Designing a minibinder for an archaeal nucleotidyltransferase domain

The target, an archaeal polymerase beta nucleotidyltransferase domain-containing protein: MNIQGISLSSQNIVENNLITELTVVLRKQFSQSLLAIVLFGSIIKGNFTKTSDIDVIVVCENLIEDWRARDKMIFALTEDIELKYSTPIHMNLVSKDEISHAIESANPLMLEIYDANRIIYDKGNFFSNLIKNFEFNLHKWHATKVEKGFWKIPGLAVIESD

The starting binder, 77 residues long: MKPKKIVIQALKDGIVRIYNDPDDKTPVLELKFKSSKKQLKFINALIDALKKVGNVEIYAKSSDGDGYSDDIKIEVD

Computed backbone of the complex, before any changes:
């Protein structure tokens, strides 16, 4: 099936309304602190067996550290939209420092996002530059994708002399 | 000395699975974190520690990897 012509575009009309509303809510909540909104997961890979889940990573300059407070904030940001569209939103709400650390650690979440994503909001090319840095790291580590969802990263934990 | 192998898998709902070998279908450890923030920080810290030790061949799995959970689940705050 050609992704350019048909069903992905049609299904995304409703999803675009959801994403637009989510973007408004996130920009209102975080204002200048909002750095990026990026979709990933099955919906981006063109797999249409179901469209009930939206995977999103939201990056902010600063975020509350307490995990319960952060989860409460995520719920408050997503509940009304999830109900309106009958669609679960799996939001990864992370700070600039947390995601920067994740690309230096080859965190599996970042590998998943790197493999397939759609950038919805990117303040000053923050996320675009982060991905370029990640690509540099992957190359430096001689990372290879052995199969779907599975990476070998031999240079990540090297020994100095042997 | 041959490098030790470790597979680190991040799943939705805060689950982390650790395998001893890339060919293993059964993890040796499964952890469940109450938040994605804790899951992310744990994986970052684990990899930081492995980088410091060195001589480790690291593999990463996304959420669509195969495998069985361990009978023991440890919930981490």
């Amino acid at each position: 099936m050609n992704i350019q012509g048909i069903s992905l575009s049609s299904q995304n009309i409703v999803e675009n309304n959801l994403i637009t509303e989510l973007t408004v809510v996130l920009r209102k909540q975080f204002s200048q602190s909002l750095l990026a909104i990026v979709l990933f997961g099955s919906i981006i890979k063109g797999n249409f067996t179901k469209t009930s889940d939206i995977d999103v990573i939201v990056v902010c300059e600063n975020l509350i550290e307490d995990w319960r407070a952060r989860d409460k904030m995520i719920f408050a940001l997503t509940e009304d939209i999830e109900l309106k569209y009958s669609t679960p939103i799996h939001m990864n709400l992370v700070s600039k420092d947390e995601i920067s650390h994740a690309i230096e650690s080859a965190n599996p979440l970042m590998l998943e996002i790197y493999d397939a994503n759609r950038i919805i909001y990117d303040k000053g090319n923050f996320f675009s530059n982060l991905i370029k840095n990640f690509e540099f790291n992957l190359h430096k580590w001689h990372a290879t994708k052995v199969e779907k969802g599975f990476w070998k990263i031999p240079g990540l934990a090297v020994i100095e002399s042997d | 000395m041959k490098p030790k192998k470790i597979v680190i898998q991040a799943l939705k709902d805060g689950i982390v699975r650790i395998y001893n070998d890339p060919d293993d279908k059964t993890p040796v450890l499964e952890l469940k974190f109450k938040s994605s923030k804790k899951q992310l920080k744990f994986i970052n810290a684990l990899i930081d520690a492995l980088k410091k030790v060195g001589n480790v061949e690291i593999y990463a799995k996304s959420s669509d990897g195969d495998g069985y959970s361990d009978d023991i689940k440890i919930e981490v705050d």

The binder meets the site in two main ways. Its first helix lies along target W67 and the stretch from E98 to P108, while its fourth strand and the flanking loops form backbone hydrogen bonds with target G149, W151, I153 and A157. All structures and effects here are predictions, and real binding may differ. Each candidate adds mutations to the incumbent, the best binder so far, and is compared with it.

What happens with K34A, L40F, K51N and E57Y? Predicted affinity decreases sharply, and no reliable bound structure emerges. In the incumbent, binder K34 and L40 rest against target W67 and E98. Binder K51 hydrogen-bonds to the backbone of target E104, and binder E57 forms a salt bridge with target K152. Shortening K51 and removing the charge of E57 could cost those polar links, but no single mutation can be blamed.

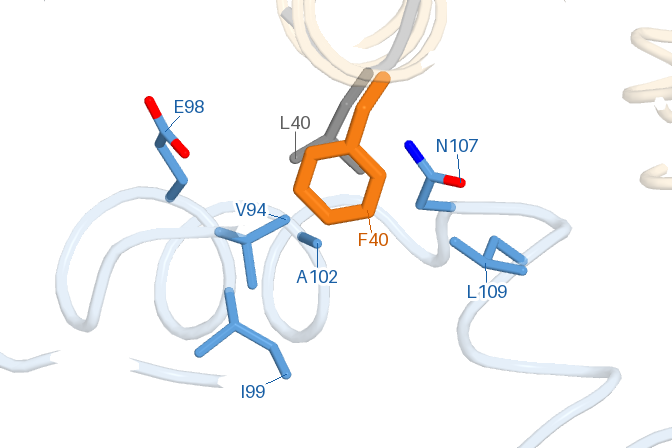
L40F near target E98, A102 and N107, with the old side chain gray, the new one orange and target residues blue. Only one of the repeated predictions is pictured each time, with dashes for its possible hydrogen bonds; the discussion ignores those that don't recur across predictions.

How does a candidate with V7R, I8V, L40Q and D64H fare? There is a large decrease in predicted affinity, with no dependable placement on the target. Binder V7 and I8, in the first strand, only graze target F150 and P108, while the binder's loop residue D64 lies against target K148. Trading nonpolar side chains for polar ones at 7 and 40 may disturb the fold or the interface.

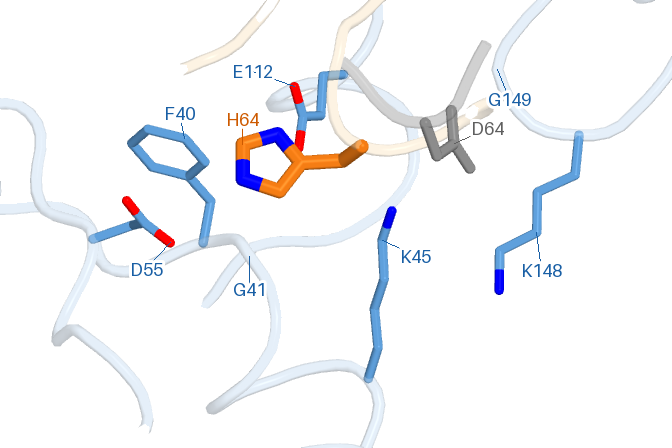
D64H beside target K45, E112 and K148.

What do the loop mutations S62Q and D64N do? Predicted affinity decreases. Binder Q62 keeps the backbone pairing with target G149 and reaches target D115 with a hydrogen bond, but loses serine's side-chain bond to G149 and its contact with target E112. Binder N64 no longer holds target K148, perhaps because it lacks the complementary charge. Contacts elsewhere shift both ways, including a new salt bridge from binder K12 to target D53, but the gains apparently fall short of the losses.

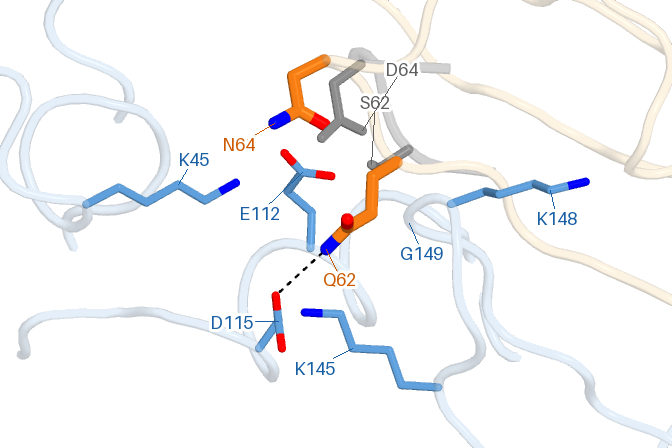
S62Q and D64N with target E112, D115, K148 and G149.

What about P22V, S35R, D48P and D77T? Predicted affinity decreases steeply, leaving the complex uncertain. The binder's loop residues P22 and S35 originally touch target F150 and W67, and its D77 pairs with target R68. Binder D48 hydrogen-bonds to target H101 and S105. Proline there cannot make those bonds and tends to break a helix, making it a plausible contributor.

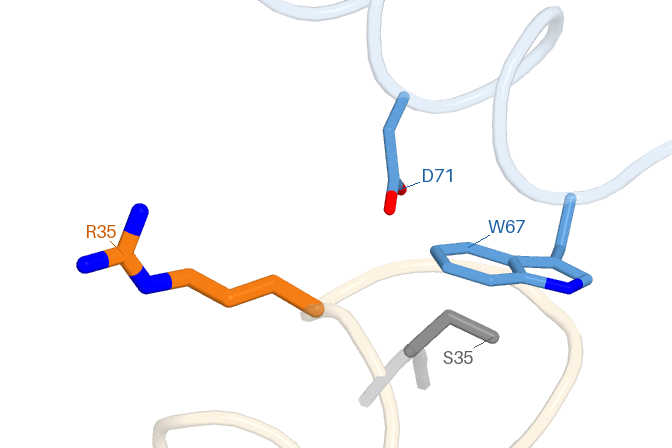
S35R next to target W67 and D71.

How does the binder's helix respond to L40N and D48I? The result is a decrease in predicted affinity. Binder L40 lies against target E98 and makes a backbone hydrogen bond to target N107, whereas N40 only brushes target N107 and L109. Binder I48, unable to hydrogen-bond through its side chain, gives up target H101 and S105. Binder K37 and K41 also lose bonds to target E65, suggesting that the helix sits less snugly.

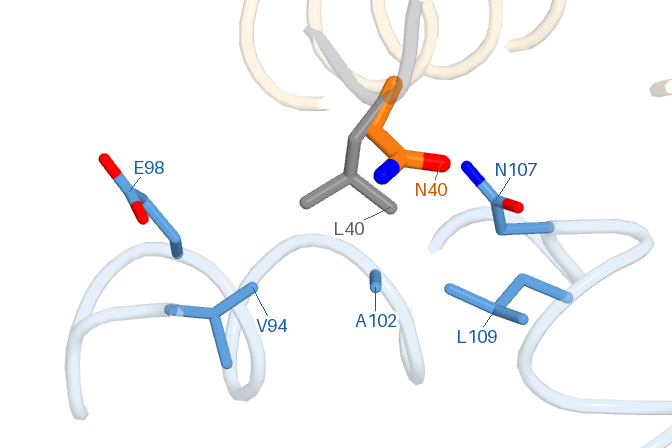
L40N among target V94, E98, N107 and L109.

What follows from K51Q and G54A? Predicted affinity decreases greatly, and the binder finds no convincing position. Besides bonding to target E104, binder K51 lays its long side chain across target L156 and A157, and glutamine is shorter and uncharged. Binder G54 makes only glancing contact with target A157 and I159, but its loop may need glycine's flexibility. Either mutation could be responsible.

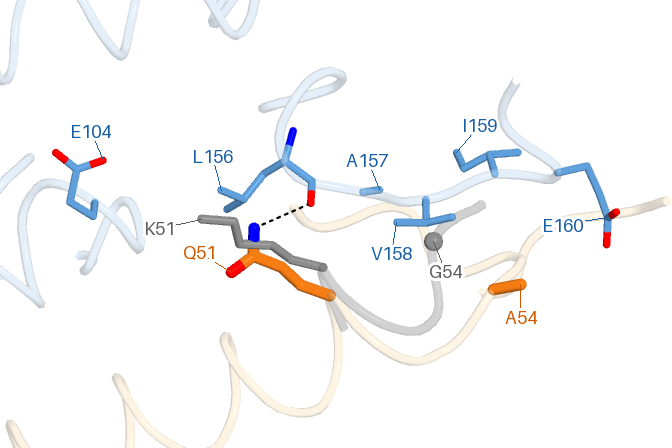
K51Q and G54A near target E104, L156, A157 and I159.

What is the effect of L40K, K61V, S62P and D64E? A large decrease in predicted affinity, without a trustworthy complex. Binder K61 and D64 originally lie against target F150 and K148, and binder S62 pairs with the backbone of target G149. Proline lacks an amide hydrogen and could upset that pairing. Lysine at binder position 40 also brings a charge toward nonpolar target V94 and L109, although target E98 is nearby.

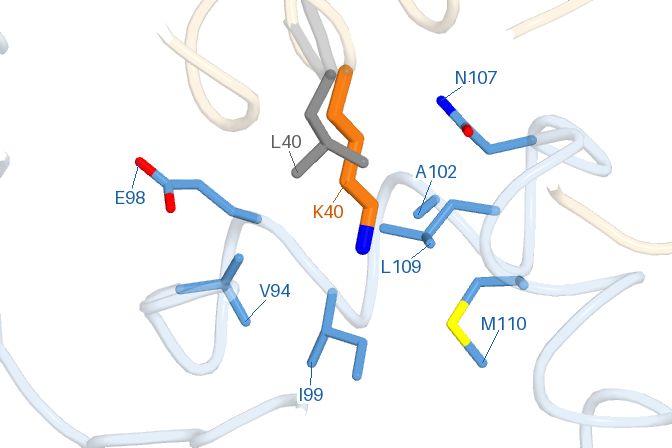
L40K, overlaid on the earlier pose, with target V94, E98 and L109.

Where do D48E, K51F, I58D and Y59F lead? Predicted affinity decreases heavily, and the binding arrangement is unresolved. Binder I58 pairs with the backbone of target I153 and nestles against target L156 and A157, a greasy setting likely to suit aspartate poorly. Binder Y59, lying on target F150 and K152, loses only its hydroxyl. The helix mutations also alter the binder side chains that bond to target H101, S105 and E104.

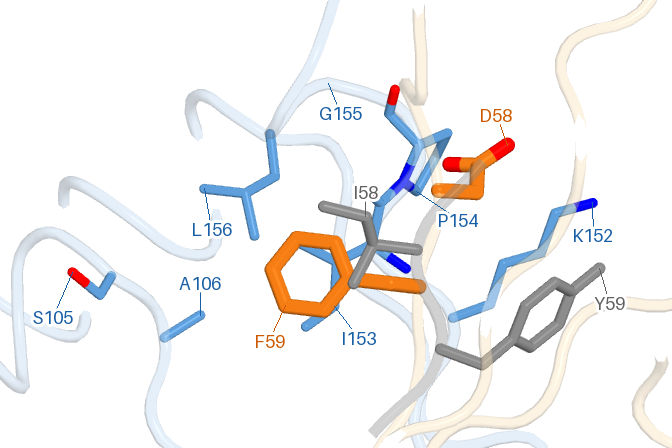
I58D and Y59F, overlaid on the earlier pose, near target K152, I153 and L156.

What comes of I8L and I43P? Predicted affinity decreases. Binder position 8 skims target P108 with either side chain. Binder I43 sits firmly against target N107 and P108, but P43 hardly reaches them. Binder K34 also loses target W67, and binder K37 and K41 lose salt bridges to target E98 and E65. This pattern would fit proline distorting the helix.

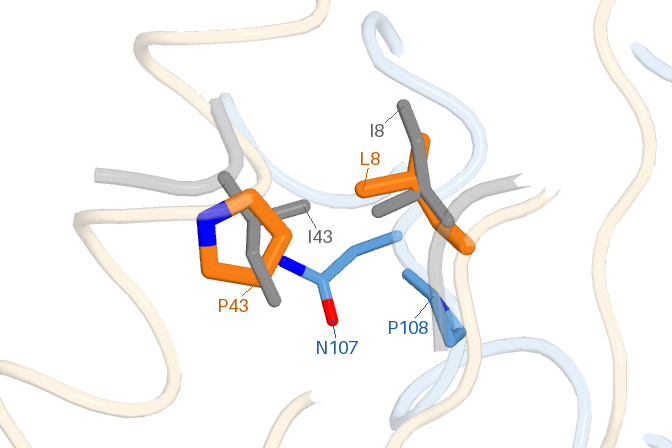
I43P and I8L beside target N107 and P108.

How do A10L, L50F, K51R and I58R turn out? They bring a steep decrease in predicted affinity, and no credible bound structure. Binder A10 originally touches target P108, and binder L50 lightly meets target A157. Every replacement is larger, so crowding is possible. Arginine at binder position 58 also puts a charge where isoleucine meets nonpolar target L156 and A157.

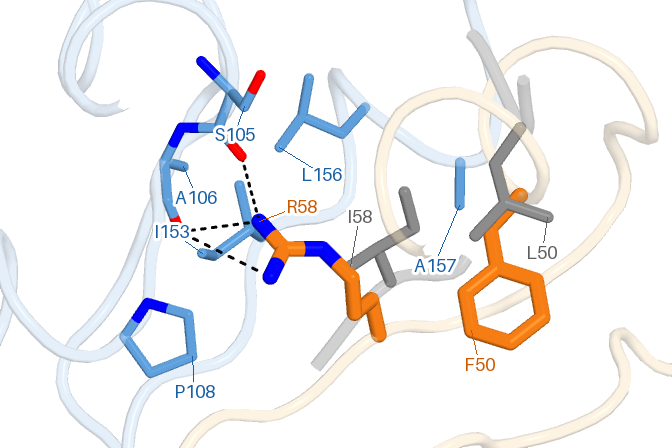
I58R and L50F near target I153, L156 and A157.

What if the binder's fourth strand carries Y59F and A60K? Predicted affinity decreases sharply, and the binder's placement becomes unreliable. Binder A60 pairs with the backbone of target W151 and faces target P108. Lysine would bring a charge into this largely nonpolar spot, which seems more disruptive than removing a hydroxyl from binder Y59. The two effects are not separated, however.

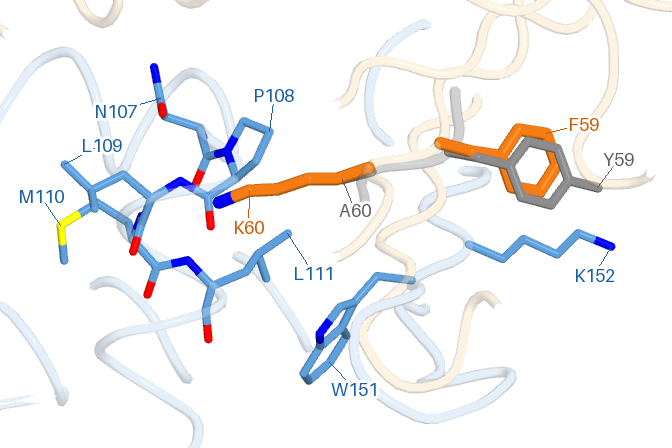
A60K and Y59F, overlaid on the earlier pose, with target P108, L111, W151 and K152.

And I43V together with L50D? The decrease in predicted affinity is large, with no well-defined complex. Valine shortens the binder side chain that meets target N107 and P108. Binder L50 has so little contact with the target that the interface hardly explains its role. It may support the binder's own core, where aspartate would be costly.

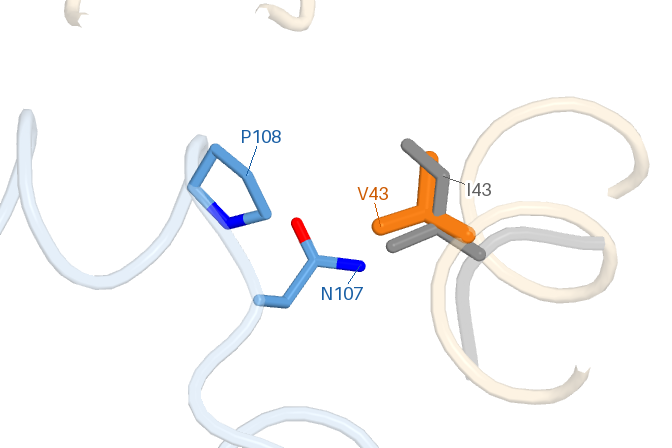
I43V beside target N107 and P108.

What do K38R and N55D bring? Predicted affinity increases, and this candidate becomes the incumbent with both mutations. Binder R38 rests on target W67 as the lysine did, and binder D55 preserves the backbone hydrogen bond with target A157. Binder L40 even loses its backbone bond to target N107. Arginine's flat, charged end can stack well on tryptophan, but the contacts do not explain the gain or show which mutation provides it.

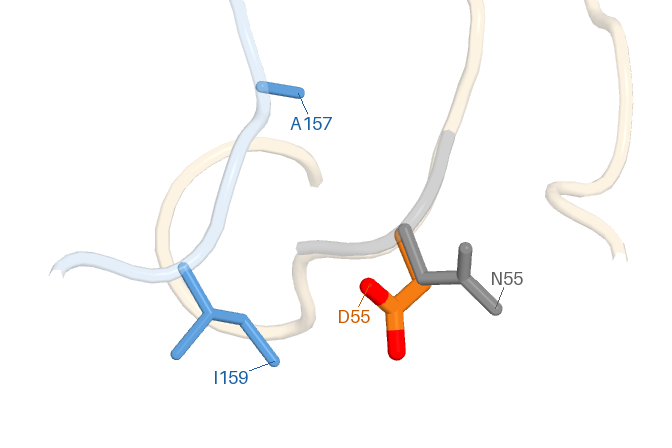
N55D near target A157 and I159.

How does this incumbent respond to K12S, T26E, I43L and D48S? Predicted affinity decreases greatly, and no secure binding position remains. Binder K12 forms a salt bridge with target D55 and touches target H90, and serine is too short and neutral to replace it. Binder T26 has no lasting contact with the target. The other mutations reshape the binder side chains meeting target N107 and H101, so several losses may add up.

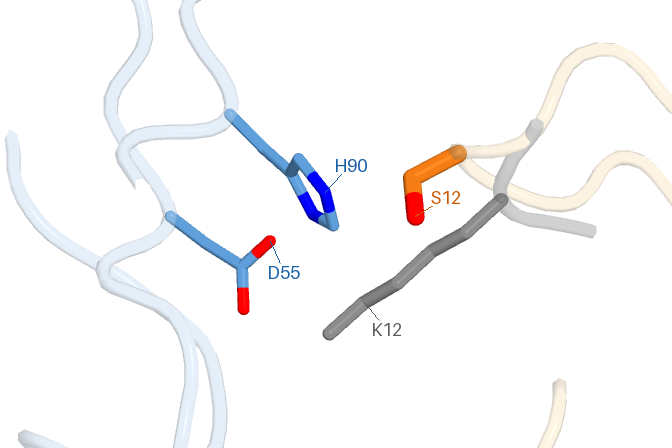
Binder K12S, overlaid on the earlier pose, with target D55 and H90.

What happens with K37Y, L40F, V56I and A60L? Predicted affinity increases, and all these mutations pass into the new incumbent. Binder Y37 gives up lysine's salt bridges to target E65 and E98, but no longer holds a positive charge near target R70. It hydrogen-bonds to target R70 and E98 and stays against target W67. Binder F40 extends beyond target E98 to V94, A102, N107 and L109, and the backbone bond to N107 returns.

Binder L60 keeps its pairing with target W151 and now reaches target A106, L111 and I153 as well as P108. Binder I56 retains the backbone bond to target A157, while binder K34 and N44 lose touch with target W67 and H101. Fuller nonpolar packing is a likely reason for the gain, though no mutation is isolated. L40F also appears in the first candidate, so its companions evidently matter.

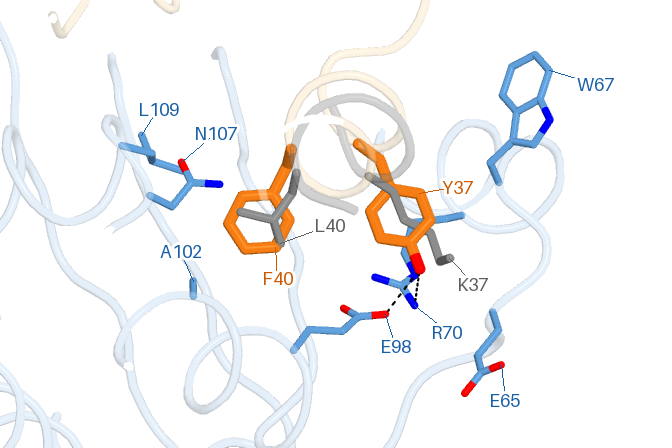
K37Y and L40F with target W67, R70, E98, N107 and L109.

What do N44F and L50Q do to this design? Predicted affinity decreases steeply, leaving no dependable complex. Binder N44 fits against target A102 and hydrogen-bonds to target N107. Phenylalanine cannot make that bond and may crowd the space. Glutamine at binder position 50, which only grazes target A157, could instead weaken the binder's fold.

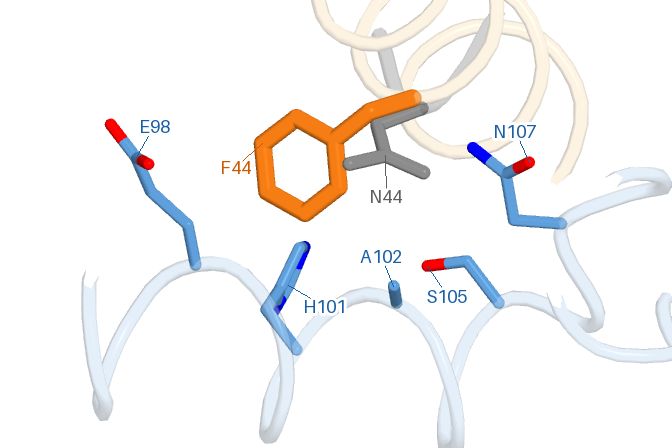
N44F among target H101, A102, S105 and N107.

The best design overall carries K37Y, K38R, L40F, N55D, V56I and A60L. Its predicted affinity shows a large increase over the start, and its interface is modelled with confidence.

Its sequence: MKPKKIVIQALKDGIVRIYNDPDDKTPVLELKFKSSYRQFKFINALIDALKKVGDIEIYLKSSDGDGYSDDIKIEVD

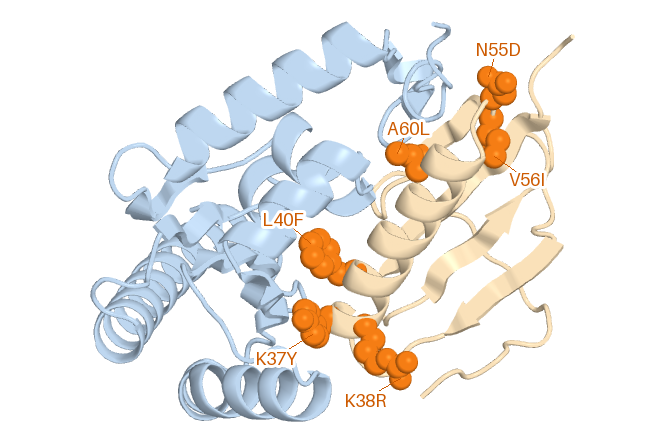
The final complex, with the target pale blue, the binder pale orange and the mutated side chains as orange spheres.

What does this target want from a binder? The predictions favor an intact helix and a strand that pairs with the target's backbone between G149 and A157. They favor substantial nonpolar side chains on the binder: phenylalanine at 40 toward target V94 and L109, leucine at 60 toward target P108 and L111, and isoleucines at 43, 47 and 58. Near target W67, the preferred design has tyrosine at 37 and arginine at 38.

The favored polar links join binder N44 to target N107, binder D48 to target H101 and S105, binder K51 to target E104, and binder S62 to target G149. Binder K12, E57 and D64 complement the charges of target D55, K152 and K45. The predictions discourage proline in the helix or at binder position 62, charges at 58 or 60, polar side chains at 40, and replacing L50. Because the mutations come in groups, these preferences are firmer as a pattern than at any single position.